Mutating a nanobody against a Clostridium WYL domain-containing protein

The target is a WYL domain-containing protein from Clostridium.

Target sequence: MNKEFVQAVHEKKLILLKFHSNEKGIITRTCVPFDFGPSKIYKDGQNRYHFYDLDSPSNNHNLSILPTQIINIEVLSKSFEPSDFVTWSKINWFLKRDWGKYS

Starting nanobody, numbered sequentially rather than by an antibody scheme: QVQLVESGGGLVQAGGSLRLSCGASGTIGDDVLVGWYRQASGKQRELVASIYRGDVTNYADSVKGRFTISRDNAKNTVYLQMNSLKPEDTAVYYCKAHNLASRGGAEYWGQGTQVTVSS

Co-folded model of the target and the binder:
Amino acid sequence: MNKEFVQAVHEKKLILLKFHSNEKGIITRTCVPFDFGPSKIYKDGQNRYHFYDLDSPSNNHNLSILPTQIINIEVLSKSFEPSDFVTWSKINWFLKRDWGKYS
Amino acid sequence: QVQLVESGGGLVQAGGSLRLSCGASGTIGDDVLVGWYRQASGKQRELVASIYRGDVTNYADSVKGRFTISRDNAKNTVYLQMNSLKPEDTAVYYCKAHNLASRGGAEYWGQGTQVTVSS
């Protein structure tokens, strides 16, 4: 598991994610790191990194990518609040974290 | 409610420069990400540059070294300085504000400003 991703989840830090986009080539996004585990959208059982993409040009901010798509993760000095991004009531993380009531 | 107004677009020759401005009416808050996006005719909208709280920046590779995003908090305005313009920079440029402290109606888009770069 990517060490920068895990650090950013535990420390609640924003990241710059550089990655191979399936449709757009190599791009960089300002993200909130969410989780690492299987995706409900991709029916291949493979673990993906899940992010909230703050820079998304559309209403779809969910970003889920394979480990091989990551080029670089830079952990930023700015923090995020889980309450701003976790808007669902049933929370079931693969990667354990201490996000208070959003754990 | 926040309204965003872009200005500074126009027609310019290749190699020229333009400065786009994104002014906000109303309160955006301190935890805001402001981005410039562009959409060329027949293409998907793409990120050009973004700035968080005045100092954390992200640039598309196609504009790195040519474009600079900056924020003037006193004027509640975000700028995109575009140098060494190329015909492929021709697009409608949109400003977006995303308030990290809220969800739902937290994203605000401007109506866009046309940039046309002639060869």

All structures and outcomes here come from comparing computed models, and none has been measured.

1. What does N58Q, which lengthens an amide side chain in the binder's CDR2, do to binding? Prediction: It is expected to diminish binding. The binder's Asn58 rests against the target's Leu16 and Thr28 and hydrogen-bonds to Asp55 and the Thr28 backbone. Glutamine keeps these bonds but leaves Leu16, which suggests that fit matters as well as polar chemistry. The starting sequence remains the working design.

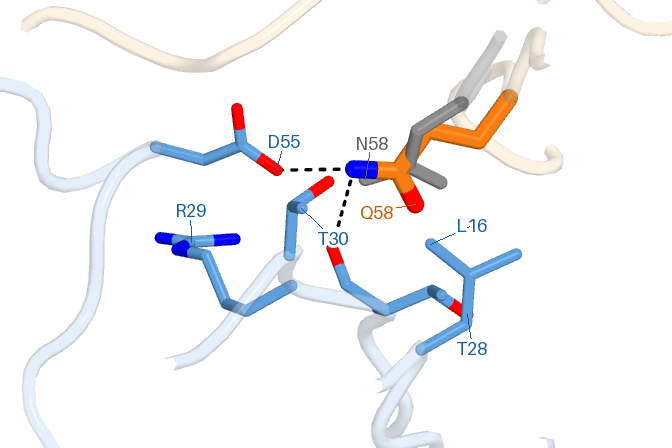
N58Q, with the old side chain in gray, the new one in orange and target residues Leu16, Thr28 and Asp55 in blue. Each close-up shows one of several predicted models, with close polar atoms joined by dashes; the text goes by what most predictions agree on, which may be fewer bonds.

2. What happens when E107A removes a negative charge from CDR3? Prediction: Binding stays about the same in the model. Alanine gives up the glutamate's hydrogen bond and packing with target His61. Elsewhere, binder Asp31 gains a salt bridge to target Lys78, while binder Tyr52 and Leu100 lose contact with target Leu14 and Phe85, respectively. The gain may offset the losses, and the mutation is not kept.

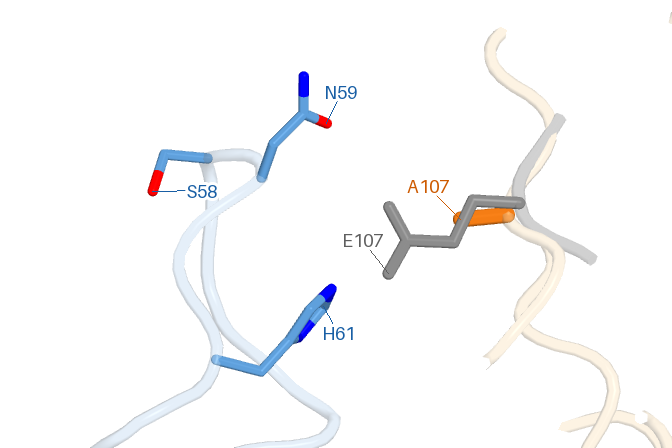
E107A beside target Ser58, Asn59 and His61.

3. How does the design respond to S102Y, which puts an aromatic ring in CDR3? Prediction: Modelled binding is greatly diminished. Binder Ser102 only grazes target Asp84, yet with tyrosine there the nanobody cannot be placed reliably on the target. The contacts do not explain this, though a large ring might disturb the loop's shape. Serine stays.

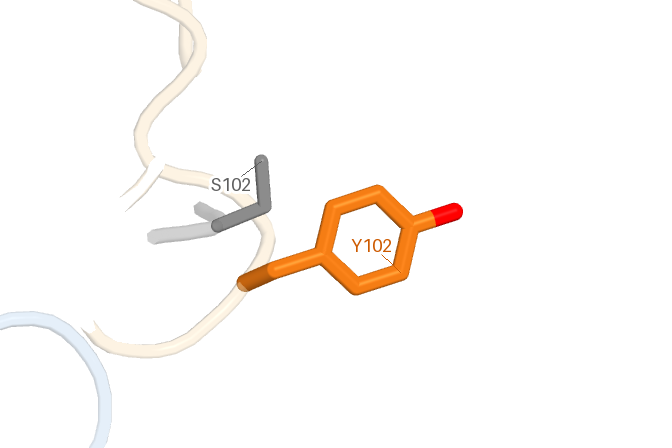
S102Y, with no target residue near enough to draw.

4. What follows from Y52S, which trades a CDR2 ring for a small hydroxyl side chain? Prediction: This is expected to diminish binding sharply. The binder's Tyr52 lies against target Leu14 and Lys78, and the serine variant has no dependable binding pose. A ring can cover both leucine and the hydrocarbon stem of lysine, whereas serine is probably too short. Tyrosine is retained.

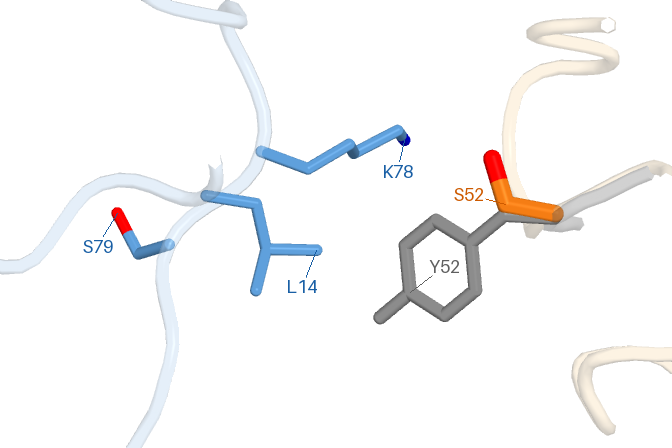
Y52S overlaid on the working design's pose, near target Leu14, Lys78 and Ser79.

5. What does the bulky indole of N58W do in CDR2? Prediction: It greatly diminishes computed binding and is discarded. The arrangement of the complex becomes uncertain, so no new contacts can be described. Tryptophan probably cannot fit beside target Leu16 and Thr28 while reproducing the small amide's hydrogen bonds.

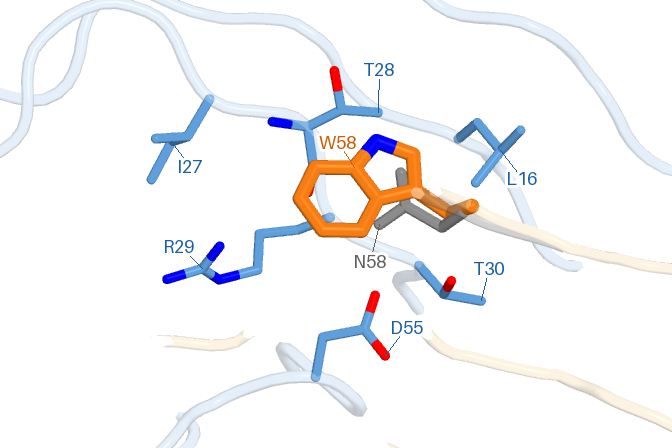
N58W overlaid on the working design's pose, among target Leu16, Thr28, Thr30 and Asp55.

6. How does V56I, adding one carbon to a CDR2 side chain, affect binding? Prediction: It is expected to boost binding. Binder Val56 touches target Lys78, whereas isoleucine settles against target Leu76. That nonpolar pairing plausibly outweighs the packing lost between binder Tyr52 and target Leu14 and between binder Glu107 and target His61. V56I joins the working design.

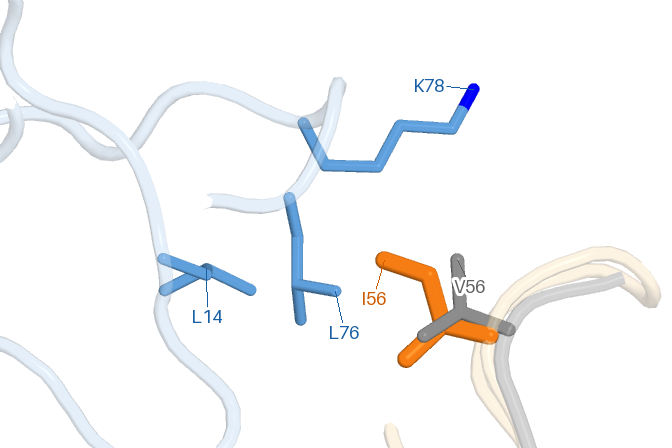
V56I with target Leu14, Leu76 and Lys78.

7. What comes of combining H98R, S102Y and R103Y in CDR3? Prediction: Together they strongly diminish modelled binding, and none is kept. Binder Arg98 adds a hydrogen bond to the target's Tyr52 but loses the histidine's contact with Leu54. Binder Arg103 had bonded to target Tyr102 and the backbone of Ser83 and Val86 while touching Thr87; its replacement merely brushes Ser83 and Asp84. The binder's new Tyr102 hardly reaches the target. Binder Gly104 also loses its backbone bond to target Asp84, and binder Asn58 and Leu100 lose packing. The damage cannot be assigned to one mutation, although S102Y was unfavorable alone.

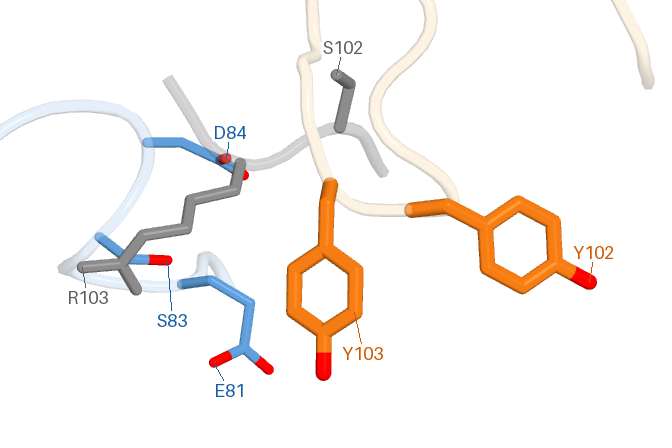
R103Y and S102Y near target Glu81, Ser83 and Asp84, with the old binder overlaid on the new pose.

8. What do L33F in CDR1, N58I in CDR2 and G105H in CDR3 do together? Prediction: Computed binding is severely diminished, so the set is dropped. Beforehand, binder Leu33 touches target Leu54 and binder Gly105 skims target Asp84; afterward, no trustworthy pose emerges. Isoleucine cannot supply the side-chain hydrogen bonds of binder Asn58, making N58I a reasonable suspect, but its effect is not isolated.

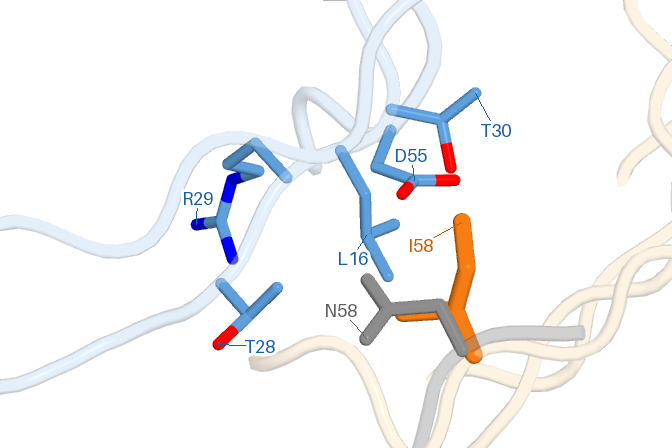
N58I overlaid on the working design's pose, beside target Leu16, Thr28 and Asp55.

9. What is the effect of A101M, a longer nonpolar side chain in CDR3? Prediction: The mutation is expected to diminish binding. Alanine and methionine both make only glancing contact with target Asp84, so the extra length finds no new partner. The contacts give no clear reason for the decline. Binder Ala101 stays.

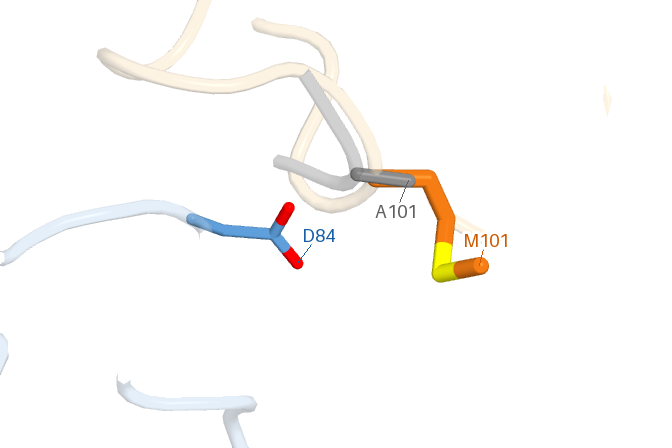
A101M near target Asp84.

10. How does the design fare with N58Y in CDR2 plus H98Q and R103K in CDR3? Prediction: Binding is greatly diminished in the model, and all three are set aside. The variant has no reliable placement. Its mutations replace the binder's amide at target Thr28 and Asp55, its histidine against target Tyr52 and Leu54, and its arginine beside target Thr87. Lysine preserves arginine's charge with fewer hydrogen-bond donors, but any of the changes could contribute.

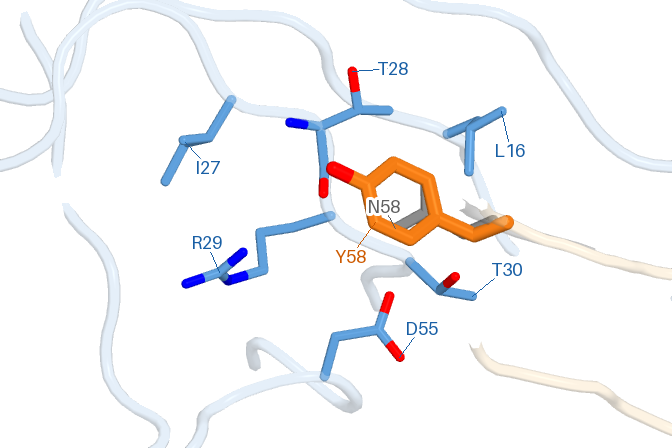
N58Y overlaid on the working design's pose, with target Leu16, Thr28, Thr30 and Asp55.

11. What happens when L100Q makes a CDR3 side chain polar? Prediction: It is expected to diminish binding steeply. Binder Leu100 sits against target Leu54, and with glutamine the model finds no convincing pose. An amide is probably a poor match for this greasy surface, where it would shed water without good hydrogen bonds in return. Leucine remains.

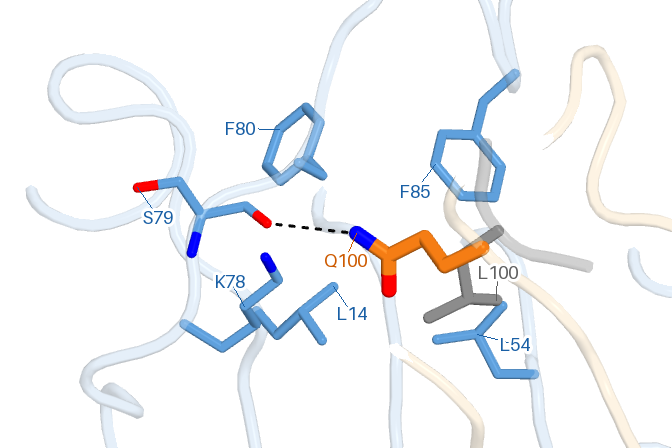
L100Q among target Leu14, Leu54, Lys78, Phe80 and Phe85.

12. What does N58S, a shorter polar side chain in CDR2, bring? Prediction: It greatly diminishes modelled binding and is not adopted. Serine scarcely meets target Thr28, losing the hydrogen bonds to Thr28 and Asp55 and the contact with Leu16. The binder's framework Trp109 also parts from target Pro57. Polarity seems insufficient without the asparagine's reach.

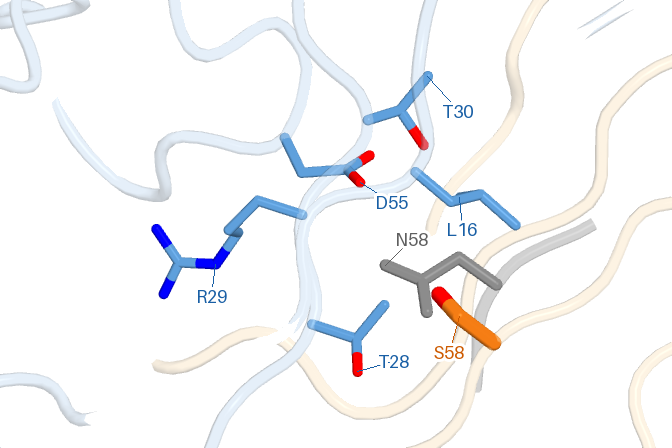
N58S near target Leu16, Thr28 and Asp55.

13. How does binding respond when S102A removes a hydroxyl from CDR3? Prediction: Computed binding is essentially unchanged. Like serine, alanine lies at the very edge of contact with target Asp84. Set beside S102Y, this suggests that small size matters more here than the hydroxyl. The working design keeps serine.

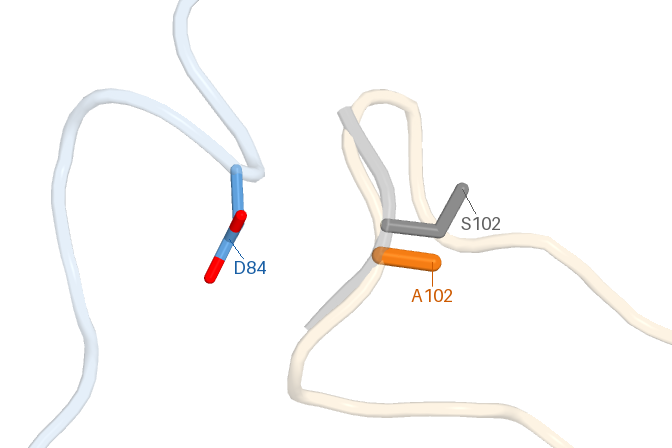
S102A beside target Asp84.

14. What results from Y52R in CDR2 with L100V and G104K in CDR3? Prediction: The combination is expected to diminish binding and is not carried forward. Binder Arg52 contacts target Leu14 as well as Lys78, and binder Val100 still meets target Leu54. Binder Lys104, however, loses the glycine's backbone bond to target Asp84 and only grazes Thr87. Glycine's flexibility may permit that bond, though the other mutations could share the cost.

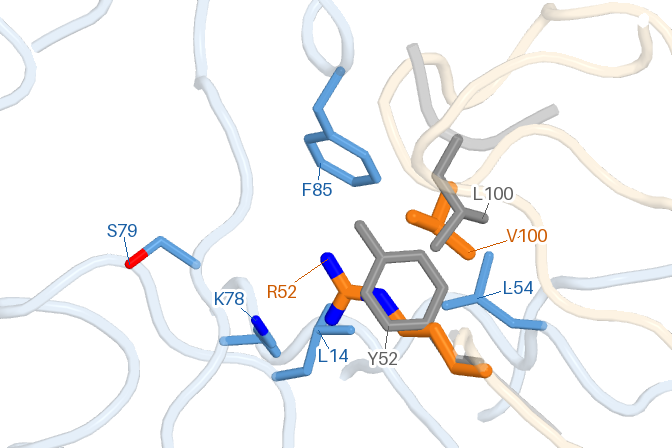
L100V and Y52R with target Leu14, Leu54, Lys78 and Phe85.

15. What does T57I, exchanging a polar CDR2 side chain for a nonpolar one, do? Prediction: It boosts binding in the model. Binder Thr57 has only a marginal contact with target Leu16, and isoleucine has no consistent target partner, so the contacts leave the gain unexplained. An effect on the binder's own conformation is possible. T57I joins V56I in the working design.

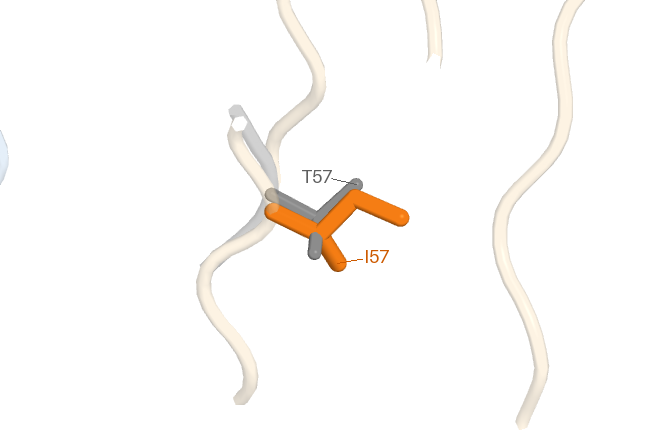
T57I, with no target residue close enough to be shown.

16. What happens with L33I in CDR1 alongside S102L and E107Q in CDR3? Prediction: Modelled binding is diminished, and the working design stands. Binder Leu33 now touches target Thr30 and Leu54, but isoleucine keeps only Leu54. Binder Leu102 hardly meets target Asp84, while binder Gln107 preserves the bond to target His61. The binder's Gly104 backbone gains a bond to target Tyr52. Lost packing or added bulk at binder position 102 might outweigh that gain.

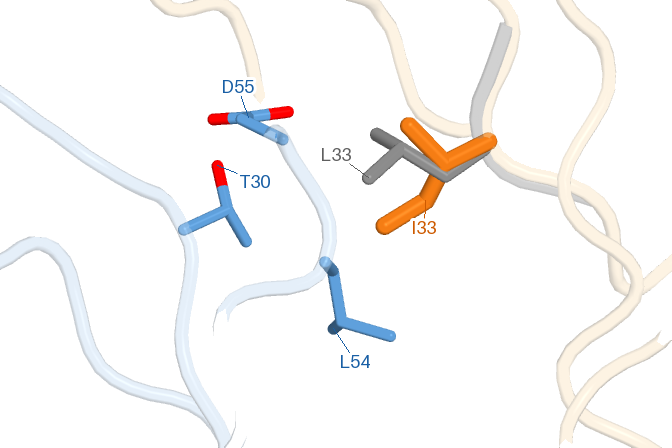
L33I beside target Thr30, Leu54 and Asp55.

17. How does N58R, a long, positively charged side chain in CDR2, fare? Prediction: It is expected to diminish binding greatly. Although target Asp55 is negatively charged, arginine forms no salt bridge with it and retains only the contact with target Leu16. The asparagine's hydrogen bonds disappear, as does the bond from binder Ser50 to target Asp55. Geometry appears to count for more than opposite charge, and asparagine stays.

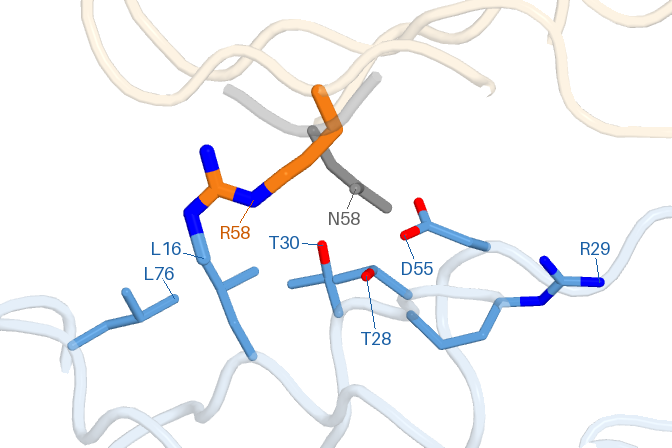
N58R among target Leu16, Thr28, Asp55 and Leu76.

18. What is the effect of E107N, a shorter, neutral side chain in CDR3? Prediction: Computed binding holds roughly level, and the mutation is left out. Asparagine loses the hydrogen bond to target His61. Meanwhile, the binder's Gly104 backbone gains a bond to target Tyr52, and binder Arg103 loses its bond to target Tyr102. As with E107A, the bond to target His61 looks dispensable.

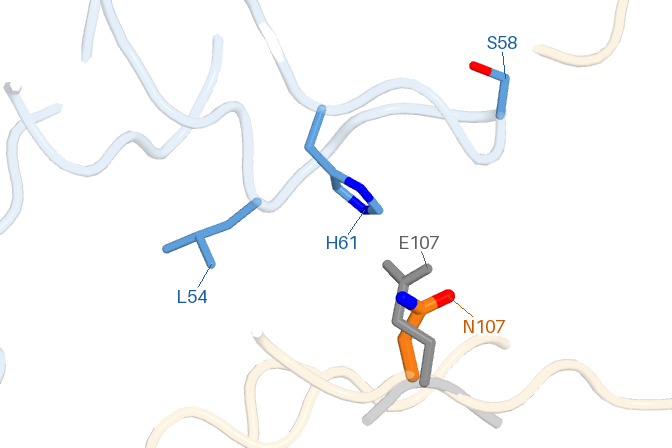
E107N with target Leu54, Ser58 and His61.

19. What comes of L33Y in CDR1 together with S102A and G105F in CDR3? Prediction: The set is expected to boost binding, and all three enter the working design. Binder Tyr33 keeps the leucine's packing with target Thr30 and Leu54, extends it to Asp55, and hydrogen-bonds to Thr30 and Asp55. Where binder Gly105 only skimmed the surface, phenylalanine nestles against target Val32, Tyr52, Asp84 and Phe85. Binder Ala102 stays peripheral. Binder Arg45 gains a bond to the target's Pro57 backbone, and binder Arg103 trades bonds with target Ser83 and Tyr102 for one to the Thr87 backbone. Since S102A alone was neutral earlier, one or both rings probably supply the gain, but their shares cannot be separated.

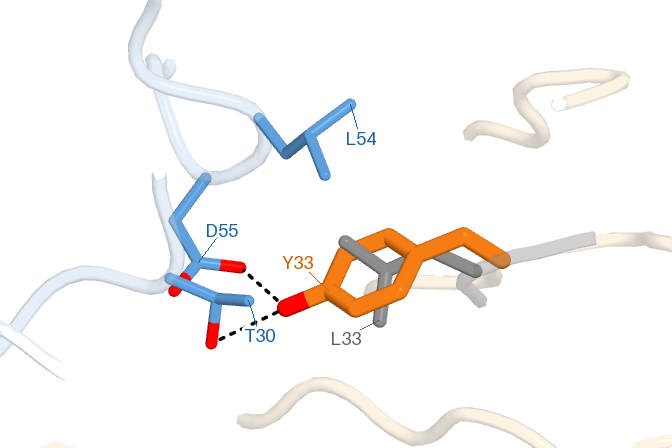
L33Y with target Thr30, Leu54 and Asp55.

The best design carries L33Y, V56I, T57I, S102A and G105F, which together are predicted to boost binding greatly over the starting nanobody.

Final sequence: QVQLVESGGGLVQAGGSLRLSCGASGTIGDDVYVGWYRQASGKQRELVASIYRGDIINYADSVKGRFTISRDNAKNTVYLQMNSLKPEDTAVYYCKAHNLAARGFAEYWGQGTQVTVSS

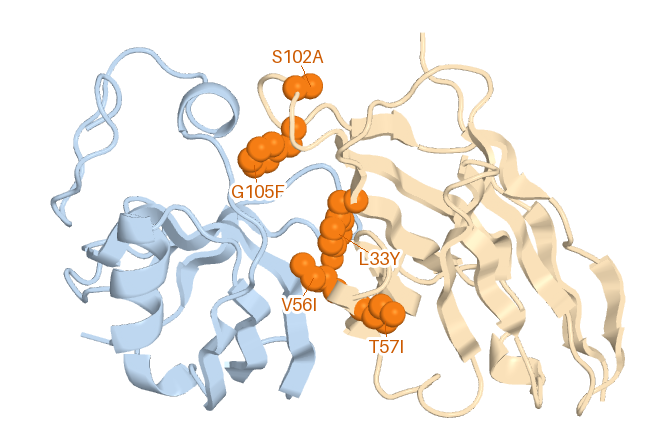
The whole final complex, with the target in pale blue, the binder in pale orange and side chains that differ from the start as orange spheres.

The predictions favor a binder that surrounds target Asp55 with hydrogen bonds, here from Tyr33, Tyr37, Ser50 and Asn58. Asparagine is the preferred residue at binder position 58: glutamine diminishes predicted binding, and serine, tryptophan and arginine do so greatly. Nearby, binder Lys96 bonds to the target backbone, and binder Arg45 and Trp109 meet target Pro57, though no trial tests these residues.

Around this polar center, the models favor nonpolar and aromatic packing: binder Tyr52 against target Lys78, binder Ile56 against target Leu76, and binder Leu100 against target Leu54. The binder's Tyr33 and Phe105 are supported as part of one combination, and its Ile57 helps without a clear contact. Its His98, Arg103 and Gly104 seem worth preserving, on evidence from combined mutations only, while position 107 tolerates alanine or asparagine. On the binder, the predictions argue against serine at 52, glutamine at 100, and bulky side chains at 101 or 102, where small residues are favored.